The target is a head-tail connector protein from Eubacteriales, and the sequence used here may be just one domain of it. The binder is an antibody Fv, with residues numbered sequentially along each chain rather than by an antibody convention.

Target sequence: MVMQDELEEIKNYLRIDFDDDDILLNTIILAGKEYIKNAIGYIDMGKPSFRVLLYTICADLYERRSYLIDKAIHTNKIIKSLILQLQLAGEEEC

Starting antibody: VH: EVQLVESGGGLVQPGGSLRLSCAASGFNFSYYYIHWVRQAPGKGLEWVAGIYPRSGRAYYADSVKGRFTISADTSKNTAYLQMNSLRAEDTAVYYCARGTTDYYPSFDYWGQGTLVTVSS VL: DIQMTQSPSSLSASVGDRVTITCRASQDISKYLAWYQQKPGKAPKLLISWASSLQSGVPSRFSGSGSGTDFTLTISSLQPEDFATYYCQQSYSDTFTFGQGTKVEIK

Predicted structure:
Amino acid sequence: MVMQDELEEIKNYLRIDFDDDDILLNTIILAGKEYIKNAIGYIDMGKPSFRVLLYTICADLYERRSYLIDKAIHTNKIIKSLILQLQLAGEEEC
Amino acid sequence: EVQLVESGGGLVQPGGSLRLSCAASGFNFSYYYIHWVRQAPGKGLEWVAGIYPRSGRAYYADSVKGRFTISADTSKNTAYLQMNSLRAEDTAVYYCARGTTDYYPSFDYWGQGTLVTVSS
Amino acid sequence: DIQMTQSPSSLSASVGDRVTITCRASQDISKYLAWYQQKPGKAPKLLISWASSLQSGVPSRFSGSGSGTDFTLTISSLQPEDFATYYCQQSYSDTFTFGQGTKVEIK
């Protein structure tokens, strides 16, 4: 709900120009952010790497019509690599 | 370091206008909501308006719709609150605040506020 | 619009006491609730987001709980620096509203 601008940005990333899947997309976005914060310890959508990570997770989950984020991460090398890089960067900021 | 600095407050007569500024630094301004929250003397907090600088989409409390306009200039990392048709009940300290980007927005950084007094 | 009602409006407690402040929403807001602390003459400070997620740098004696319509902020052992007014705020809708505040006074 409070994420309307982010929903529109993700729909643009996925090239979606209809509203039928907005409830699904909202759920996927929230699940992706929750996973990122738990896995990395923080989230900062002002950083391009966090945006790429979230959008990549959302794209994979949306294509699968799925909330299985752990499976997406296991099977997607780009997601795994970004998580590790951001974990290391987060340690420097603490 | 994340920093928000309000300016433009002052004394103004009822019916008058005033423009507040919120200069932001230390973060990627375009990707964070910027909000104005006010507090009348001795009273609680009241959200006034918010904007997403990248889209320019603005949101307003019912109490200020039609009188206040929030805007953002991403080239200057600055948000503005144009206040028109001011009333005595608009007297308050006006805070600029940054919305979080985690999964549930809240206001994680605040300026020190600027006082607006609407009095004849 | 979603109304937020805090209870009590004020309280007095001794150092070391467990203090509980409640916040009630006029409709189900899931866990879209934040808590703020404000000391006299200062801007508010975010303590808790998502009903229970403690912000970095906030002492662990602060905790939040609740979901739906009823939320609680707890200070497990009140300290002299905890004298302040506390506000809840819903972030469920795109028009945010605050509770009216709870003033905590140290005896």
């Amino acid at each position: 709900m409070v994420m309307q601008d982010e929903l529109e940005e993700i729909k643009n990333y996925l090239r979606i120009d209809f509203d039928d899947d907005d409830i699904l997309l909202n759920t996927i976005i929230l699940a992706g952010k929750e996973y990122i914060k738990n896995a990395i310890g923080y989230i900062d959508m002002g950083k391009p790497s966090f945006r790429v990570l979230l959008y990549t997770i959302c794209a994979d989950l949306y294509e699968r019509r799925s909330y299985l984020i752990d499976k997406a991460i296991h099977t997607n090398k780009i997601i795994k690599s970004l998580i590790l890089q951001l974990q290391l960067a987060g340690e420097e900021e603490c | 370091e994340v920093q928000l600095v309000e300016s433009g407050g002052g004394l103004v007569q009822p019916g008058g206008s005033l423009r507040l500024s919120c200069a932001a630094s230390g973060f990627n301004f375009s990707y964070y909501y910027i909000h104005w929250v006010r507090q009348a003397p001795g009273k609680g907090l009241e959200w006034v308006a918010g904007i997403y600088p990248r889209s320019g989409r603005a949101y307003y409390a019912d109490s200020v719709k039609g009188r206040f306009t929030i805007s953002a200039d991403t080239s200057k990392n600055t948000a503005y609150l144009q206040m028109n048709s001011l009333r005595a009940e608009d007297t308050a300290v006006y805070y600029c605040a940054r919305g979080t980007t985690d999964y549930y927005p809240s206001f994680d950084y605040w300026g020190q506020g600027t006082l607006v007094t609407v009095s004849s | 619009d979603i109304q937020m009602t805090q209870s009590p409006s004020s309280l007095s407690a001794s150092v070391g006491d467990r203090v509980t402040i409640t916040c009630r929403a006029s409709q189900d807001i899931s866990k879209y609730l934040a808590w703020y602390q404000q000391k006299p003459g200062k801007a508010p400070k975010l303590l808790i987001s998502w009903a229970s997620s403690l912000q970095s740098g906030v002492p662990s004696r602060f905790s939040g709980s609740g979901s739906g319509t009823d939320f609680t902020l707890t200070i497990s052992s009140l300290q002299p620096e905890d004298f302040a007014t506390y506000y809840c705020q819903q972030s469920y809708s795109d028009t945010f509203t605050f509770g009216q505040g709870t003033k905590v006074e140290i005896k």

The site combines helices and loops. On the target's helices lie acidic Asp5 and Glu9, a stretch bearing Leu30, Lys33, Glu34 and Lys37, and, further along, Arg51. The loop portions are the N-terminus and the segment from Ile43 to Gly46. Every structure described here is a model, and every change in binding comes from computation rather than experiment.

At the start, the heavy chain makes nearly all the contacts. Its CDR-H2, helped by Tyr33 of CDR-H1, meets the target's Asp5 and Glu9. The rest of CDR-H1 faces Asp44, Gly46 and Arg51, while CDR-H3 reaches Met45 and the helix carrying Lys33. Each variant is made from, and compared with, the best design so far, called the incumbent.

The first variant carries light-chain Y92F, and predicted affinity falls. In the starting design, this CDR-L3 tyrosine only grazes the target's Met1. Phenylalanine keeps the ring and removes the hydroxyl, yet the modelled complex no longer settles into a reliable arrangement, so there are no new contacts to inspect. So faint an original contact does not explain the loss.

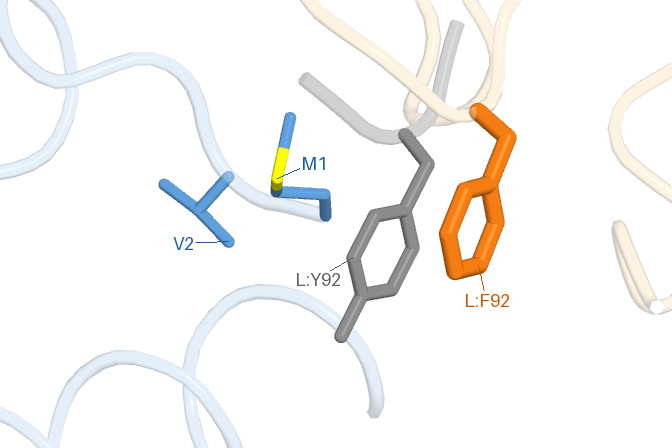
Light-chain Y92F beside target Met1 and Val2, with the old side chain in gray, the new one in orange and target residues in blue. Throughout, dashed lines are the polar contacts of just the one model drawn; some don't hold up in repeat predictions, and the text doesn't count them.

Heavy-chain Y32I together with light-chain S91T is expected to hurt. Heavy-chain Tyr32, in CDR-H1, hydrogen-bonds to the target's Asp44 and rests against Gly46, whereas light-chain Ser91, in CDR-L3, has no consistent contact. The variant's placement is uncertain. Isoleucine has neither a flat ring nor a hydrogen-bond donor in its side chain, which makes Y32I the natural suspect, but a paired change cannot establish that.

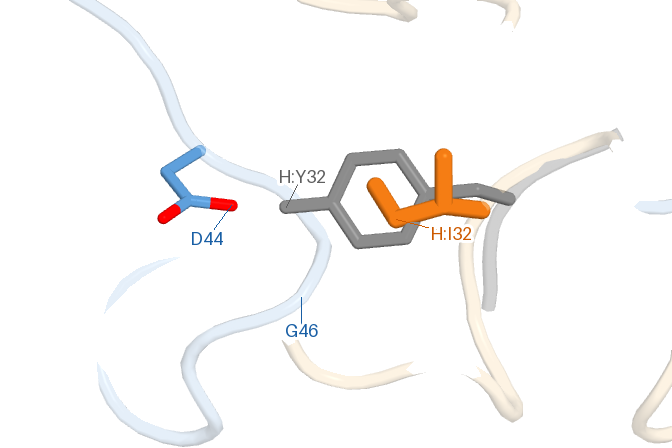
Heavy-chain Y32I with target Asp44 and Gly46.

With light-chain S91Y, predicted affinity stays about level, and the incumbent is kept. Neither the serine nor the much larger tyrosine touches the target consistently. The position apparently has room for a ring, but extra bulk earns nothing when it finds no partner.

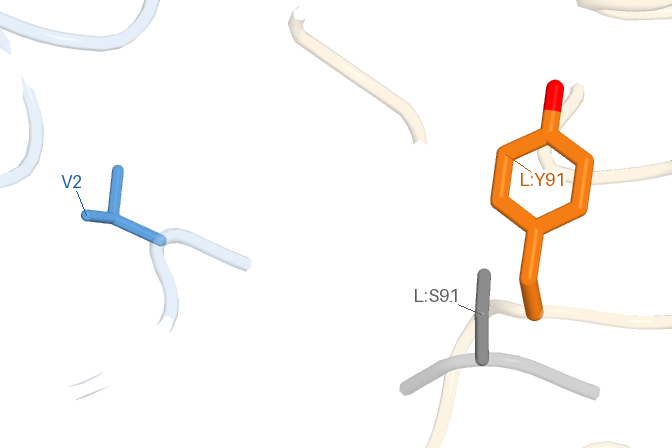
Light-chain S91Y near target Val2.

A variant combining heavy-chain T101E and light-chain Y92F is inferior by the score. Heavy-chain Thr101, in CDR-H3, hydrogen-bonds through its backbone to the target's Lys33, and also lies against Met45 and bonds to that residue's backbone. Light-chain Tyr92 has only its brush with Met1. No dependable model of the complex emerges. Glutamate could be a poor fit against a methionine, but Y92F is already unfavorable alone, so this result says little about position 101.

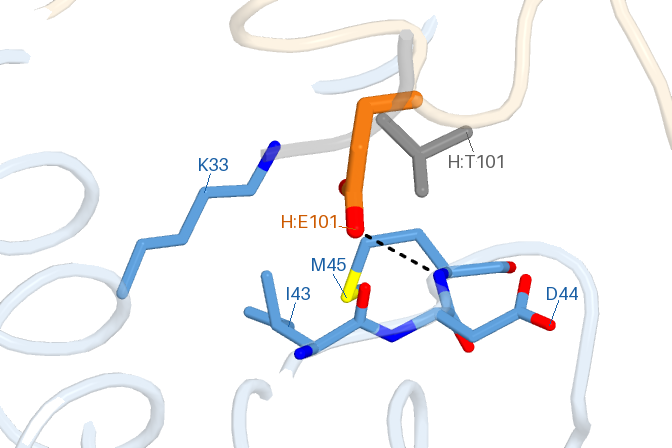
Heavy-chain T101E with target Lys33, Ile43, Asp44 and Met45.

Heavy-chain Y33K and T101Y, made together, are predicted to diminish binding. Tyr33 of the antibody both leans on the target's Asp5 and hydrogen-bonds to it, while Thr101 links Lys33 and Met45. The variant cannot be placed with confidence. Lysine might look attractive opposite an aspartate, but it gives up the ring's broad surface, and tyrosine at 101 may crowd the space threonine occupies. Either substitution, or both, could be responsible.

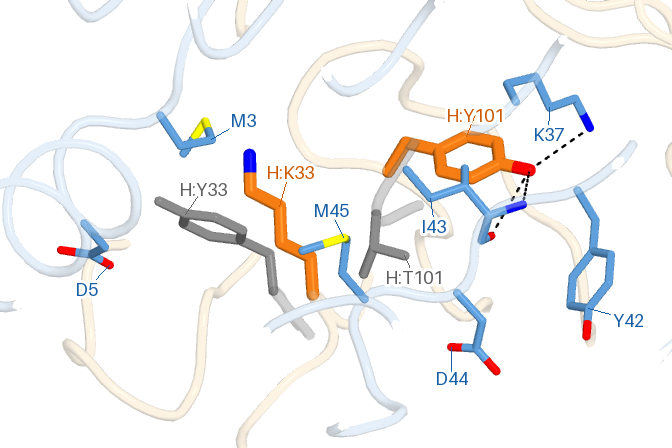
Heavy-chain T101Y and Y33K with target residues including Asp5, Lys37, Asp44 and Met45.

Light-chain D94E is expected to enhance affinity. The aspartate in CDR-L3 makes no lasting contact, whereas the glutamate lies against the target's Met3. The charge is unchanged and the side chain is one methylene longer, so reach is the likely explanation. The carbon portion of a charged side chain can offer useful nonpolar surface to a methionine. This variant becomes the incumbent, and Glu94 is carried forward.

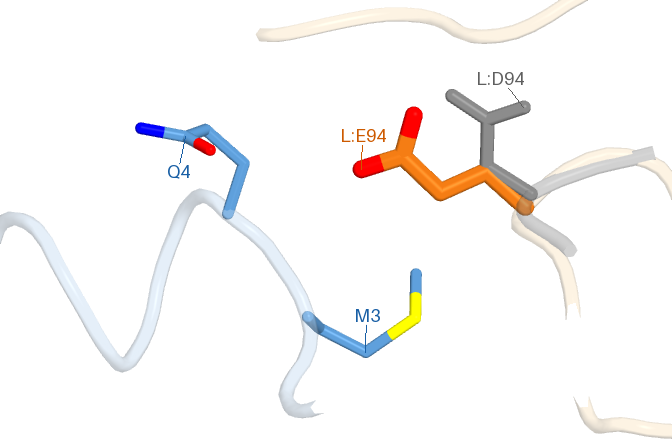
Light-chain D94E with target Met3 and Gln4.

Predicted affinity falls steeply with heavy-chain Y32Q. The tyrosine's bond to the target's Asp44 and its contact with Gly46 give way to a complex with no well-defined orientation. Glutamine can donate a hydrogen bond, so being polar seems insufficient. Taken with the earlier isoleucine variant, this suggests that the position needs a rigid ring that lies along the loop and delivers a hydroxyl to the carboxylate.

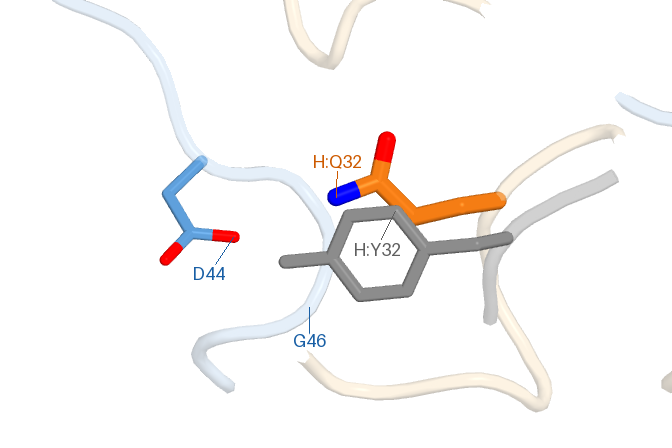
Heavy-chain Y32Q with target Asp44 and Gly46.

Heavy-chain R54Y is expected to reduce affinity. Arg54, in CDR-H2, forms a salt bridge with the target's Glu9, and with tyrosine in its place the model gives no trustworthy contacts. A tyrosine could in principle hydrogen-bond to glutamate, but it cannot offset the charge. Beside so acidic a stretch of helix, the positive charge is probably what matters.

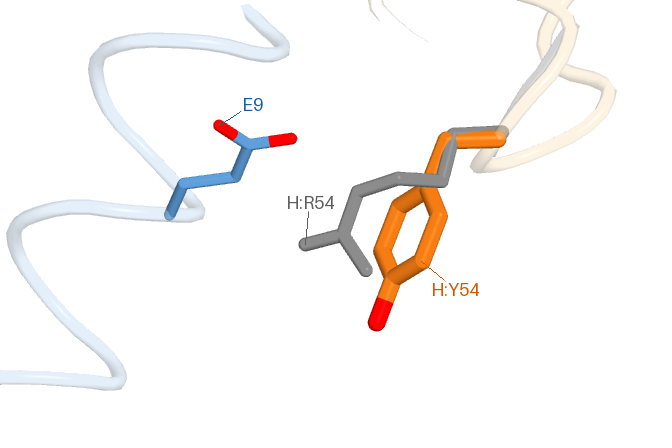
Heavy-chain R54Y with target Glu9.

Heavy-chain Y31H is predicted to diminish binding greatly. In the incumbent, this CDR-H1 tyrosine sits against the target's Gly46 and Arg51, while the histidine variant has no convincing placement. Tyrosine's broad, electron-rich ring is a good general partner for arginine, and glycine lets a flat group approach the backbone closely. Histidine is aromatic too, but may be too small and polar to cover the same surface.

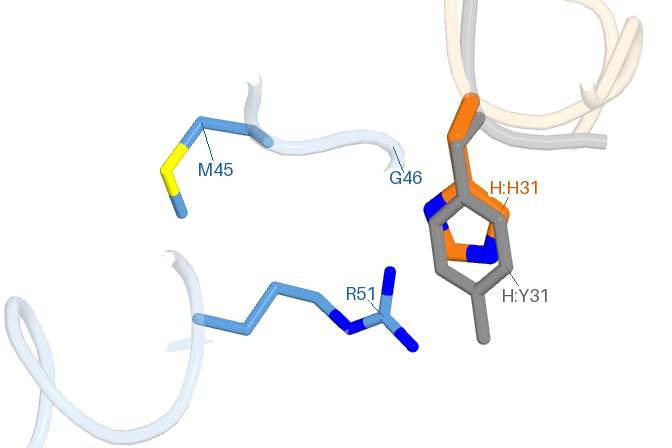
Heavy-chain Y31H with target Met45, Gly46 and Arg51.

The pair of heavy-chain substitutions Y31I and Y59A is far inferior by the score. It removes the ring that meets the target's Gly46 and Arg51, along with the hydrogen bond from Tyr59, in CDR-H2, to the target's Asp5. How the variant would sit is unresolved. The result agrees with the sensitivity just seen at position 31, though the alanine's share cannot be separated out.

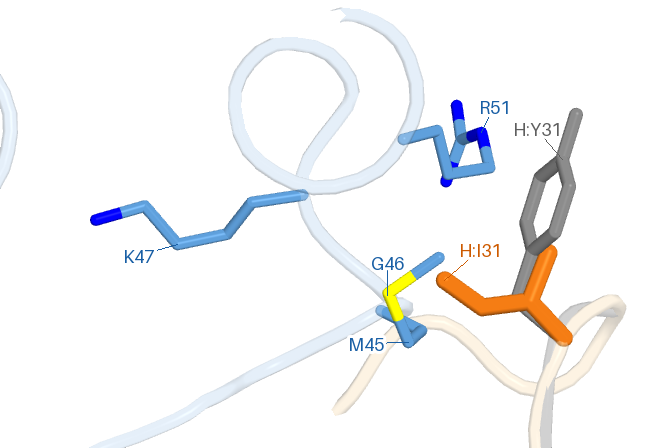
Heavy-chain Y31I, with the variant laid onto the earlier design's pose, near target Met45, Gly46, Lys47 and Arg51.

With heavy-chain T101I, predicted affinity falls. Threonine's contacts with the target's Lys33 and Met45 cannot be followed into the variant, whose docking is unreliable. Isoleucine keeps threonine's branched shape but replaces the hydroxyl with a larger, nonpolar group. Although a neighboring methionine might seem to invite that, the position appears to prefer a small polar side chain, perhaps because it lies so near the target's backbone.

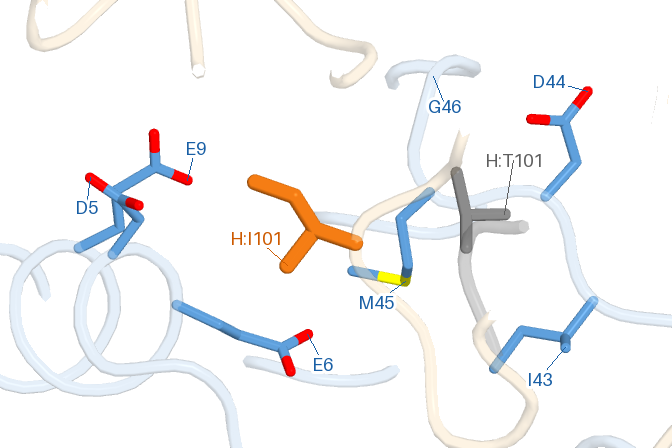
Heavy-chain T101I with target residues including Ile43, Asp44, Met45 and Gly46.

Heavy-chain Y103F leaves predicted affinity essentially unchanged and is not adopted. In the incumbent, this CDR-H3 tyrosine rests on the target's Leu30 and Lys33; phenylalanine rests on Lys33, Glu34 and Lys37. The hydroxyl therefore seems dispensable. Lysine and glutamate have carbon stems beneath their charged tips, and these probably supply the surface that either ring uses.

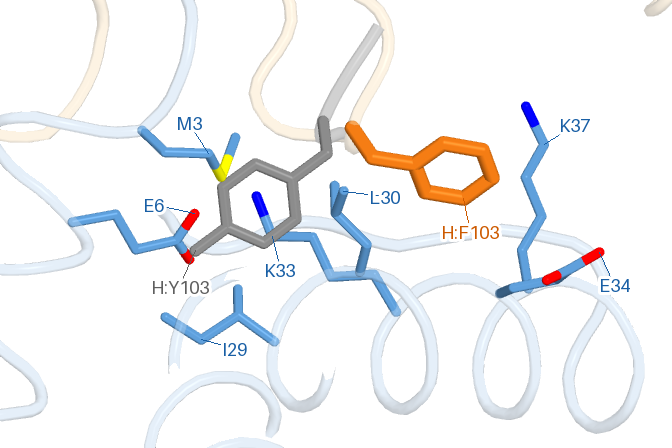
Heavy-chain Y103F with target residues including Leu30, Lys33, Glu34 and Lys37.

Heavy-chain Y59M together with Y103I is expected to help. Methionine at 59 gives up the hydrogen bond to the target's Asp5 and only skims Met3. Isoleucine at 103 leaves Leu30 but keeps Lys33, and also meets Glu34, Lys37 and Ile43. Elsewhere, heavy-chain Asp102 comes to lie against the target's Lys37, heavy-chain Pro105 against Met3, and light-chain Tyr32 against Met1.

A compact aliphatic side chain may let CDR-H3 nestle closer, but neither substitution is tested alone, so the credit belongs to the pair. The bond from Tyr59 to Asp5 can evidently be spared in this setting. Both substitutions pass into the new incumbent.

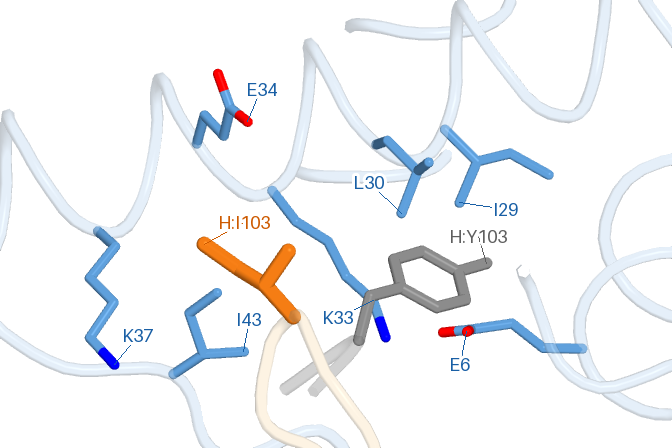
Heavy-chain Y103I with target residues including Lys33, Glu34, Lys37 and Ile43.

Heavy-chain T101E, now on its own, is expected to reduce affinity sharply. The incumbent's threonine still connects the target's Lys33 and Met45, and the glutamate variant yields no credible arrangement. A carboxylate here may be poorly solvated or repelled by nearby acidic groups. Since the tyrosine and isoleucine variants also fare poorly, the simplest common reading is that larger side chains do not fit.

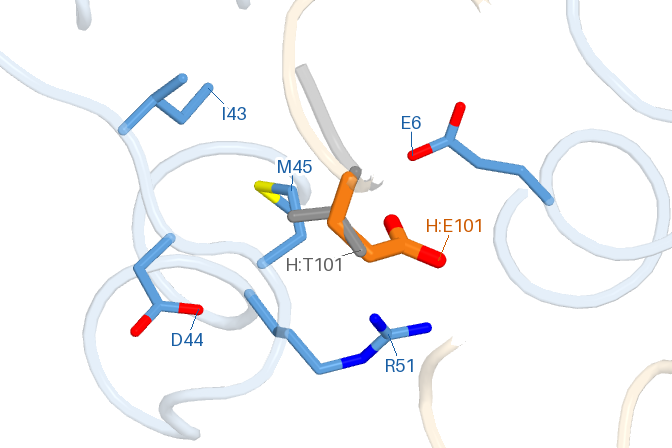
Heavy-chain T101E with target Glu6, Ile43, Asp44, Met45 and Arg51.

When heavy-chain P105D is combined with light-chain F96W, predicted affinity falls a long way. Both positions, in CDR-H3 and CDR-L3 respectively, touch the target's Met3 before and after, but the surrounding interface shifts. Heavy-chain Asp102 and Ile103 lose their packing against the target's Lys37, and heavy-chain Asn28 loses its hydrogen bond to the Gly46 backbone. In exchange, heavy-chain Asp102 meets Ile43 and Tyr104 meets Lys37.

Replacing proline may loosen the loop while putting a charge beside methionine, and tryptophan may be too bulky; the two effects cannot be told apart. A residue can keep its partner and still suit it less well.

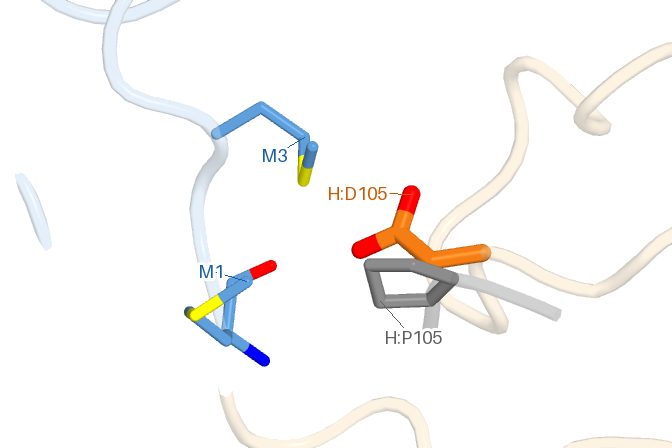
Heavy-chain P105D with target Met1 and Met3.

Heavy-chain Y31V is expected to hurt badly. Tyrosine lies against the target's Arg51 in the incumbent, and with valine the complex is again poorly defined. Histidine, isoleucine (in a pair) and valine all bring large predicted losses here. Neither a smaller ring nor a branched hydrocarbon seems able to replace tyrosine's broad face.

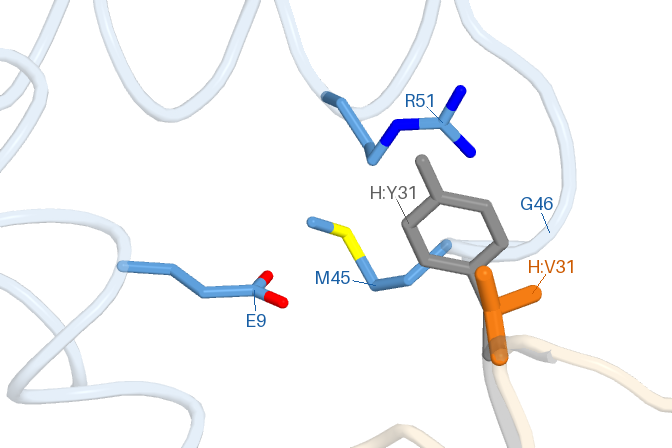
Heavy-chain Y31V, with the variant laid onto the earlier design's pose, near target Glu9, Met45, Gly46 and Arg51.

Heavy-chain N28G is predicted to boost binding greatly. Asn28, in CDR-H1, touches the target's Gly46 and hydrogen-bonds to its backbone, whereas glycine makes only glancing contact. A hydrogen bond from heavy-chain Tyr104 to the target's Glu34 also disappears. These losses do not account for the gain. Glycine may allow the loop a more comfortable conformation, but that is conjecture. The substitution is kept.

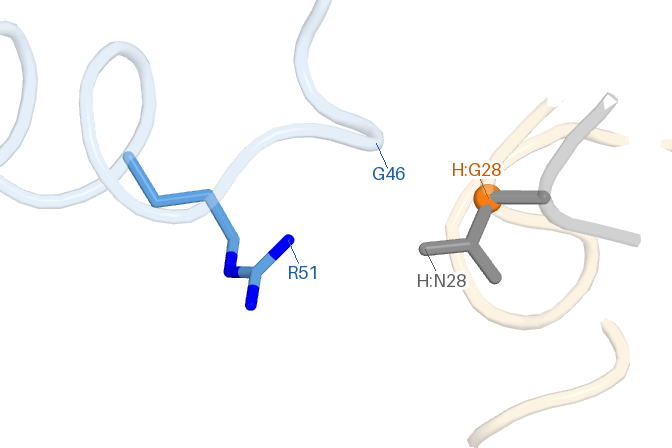
Heavy-chain N28G with target Gly46 and Arg51.

This variant is the best design overall. It carries light-chain D94E and heavy-chain N28G, Y59M and Y103I, is far superior to the start by the score, and has a confidently modelled interface.

Final antibody: VH: EVQLVESGGGLVQPGGSLRLSCAASGFGFSYYYIHWVRQAPGKGLEWVAGIYPRSGRAMYADSVKGRFTISADTSKNTAYLQMNSLRAEDTAVYYCARGTTDIYPSFDYWGQGTLVTVSS VL: DIQMTQSPSSLSASVGDRVTITCRASQDISKYLAWYQQKPGKAPKLLISWASSLQSGVPSRFSGSGSGTDFTLTISSLQPEDFATYYCQQSYSETFTFGQGTKVEIK

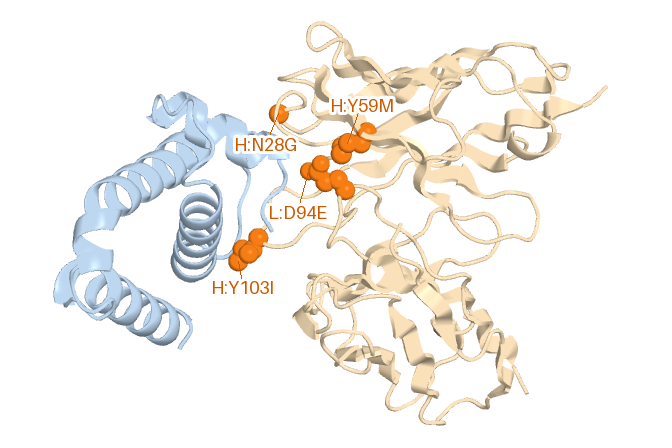
The whole final complex, with the target in pale blue, the antibody in pale orange and side chains that differ from the start as orange spheres.

Against this target, the predictions favor hydrogen-bond donors and positive charge opposite Asp5 and Glu9. Heavy-chain Tyr33, Ser55 and Arg57 serve the former, and Tyr52 and Arg54 the latter, though only Arg54 is tested alone. The target's Asp44, Gly46 and Arg51 call for the tyrosines at heavy-chain 31 and 32, with glycine preferred to asparagine at 28. Its Lys33, Met45 and Lys37 are met by small, polar heavy-chain Thr101 and the salt bridge from Asp102, with a nonpolar side chain at 103 along the helix; isoleucine is favored there when paired with Met59.

At the target's N-terminus, the models favor packing around Met3 from heavy-chain Pro105 and light-chain Phe96 and Glu94. That glutamate also reaches the Gln4 backbone, while light-chain Tyr32 bonds to the backbone of Met1. The predictions argue against replacing heavy-chain Tyr31 or Tyr32, removing the charge of Arg54, enlarging Thr101, stripping the hydroxyl from light-chain Tyr92, or bringing charge and bulk together against Met3.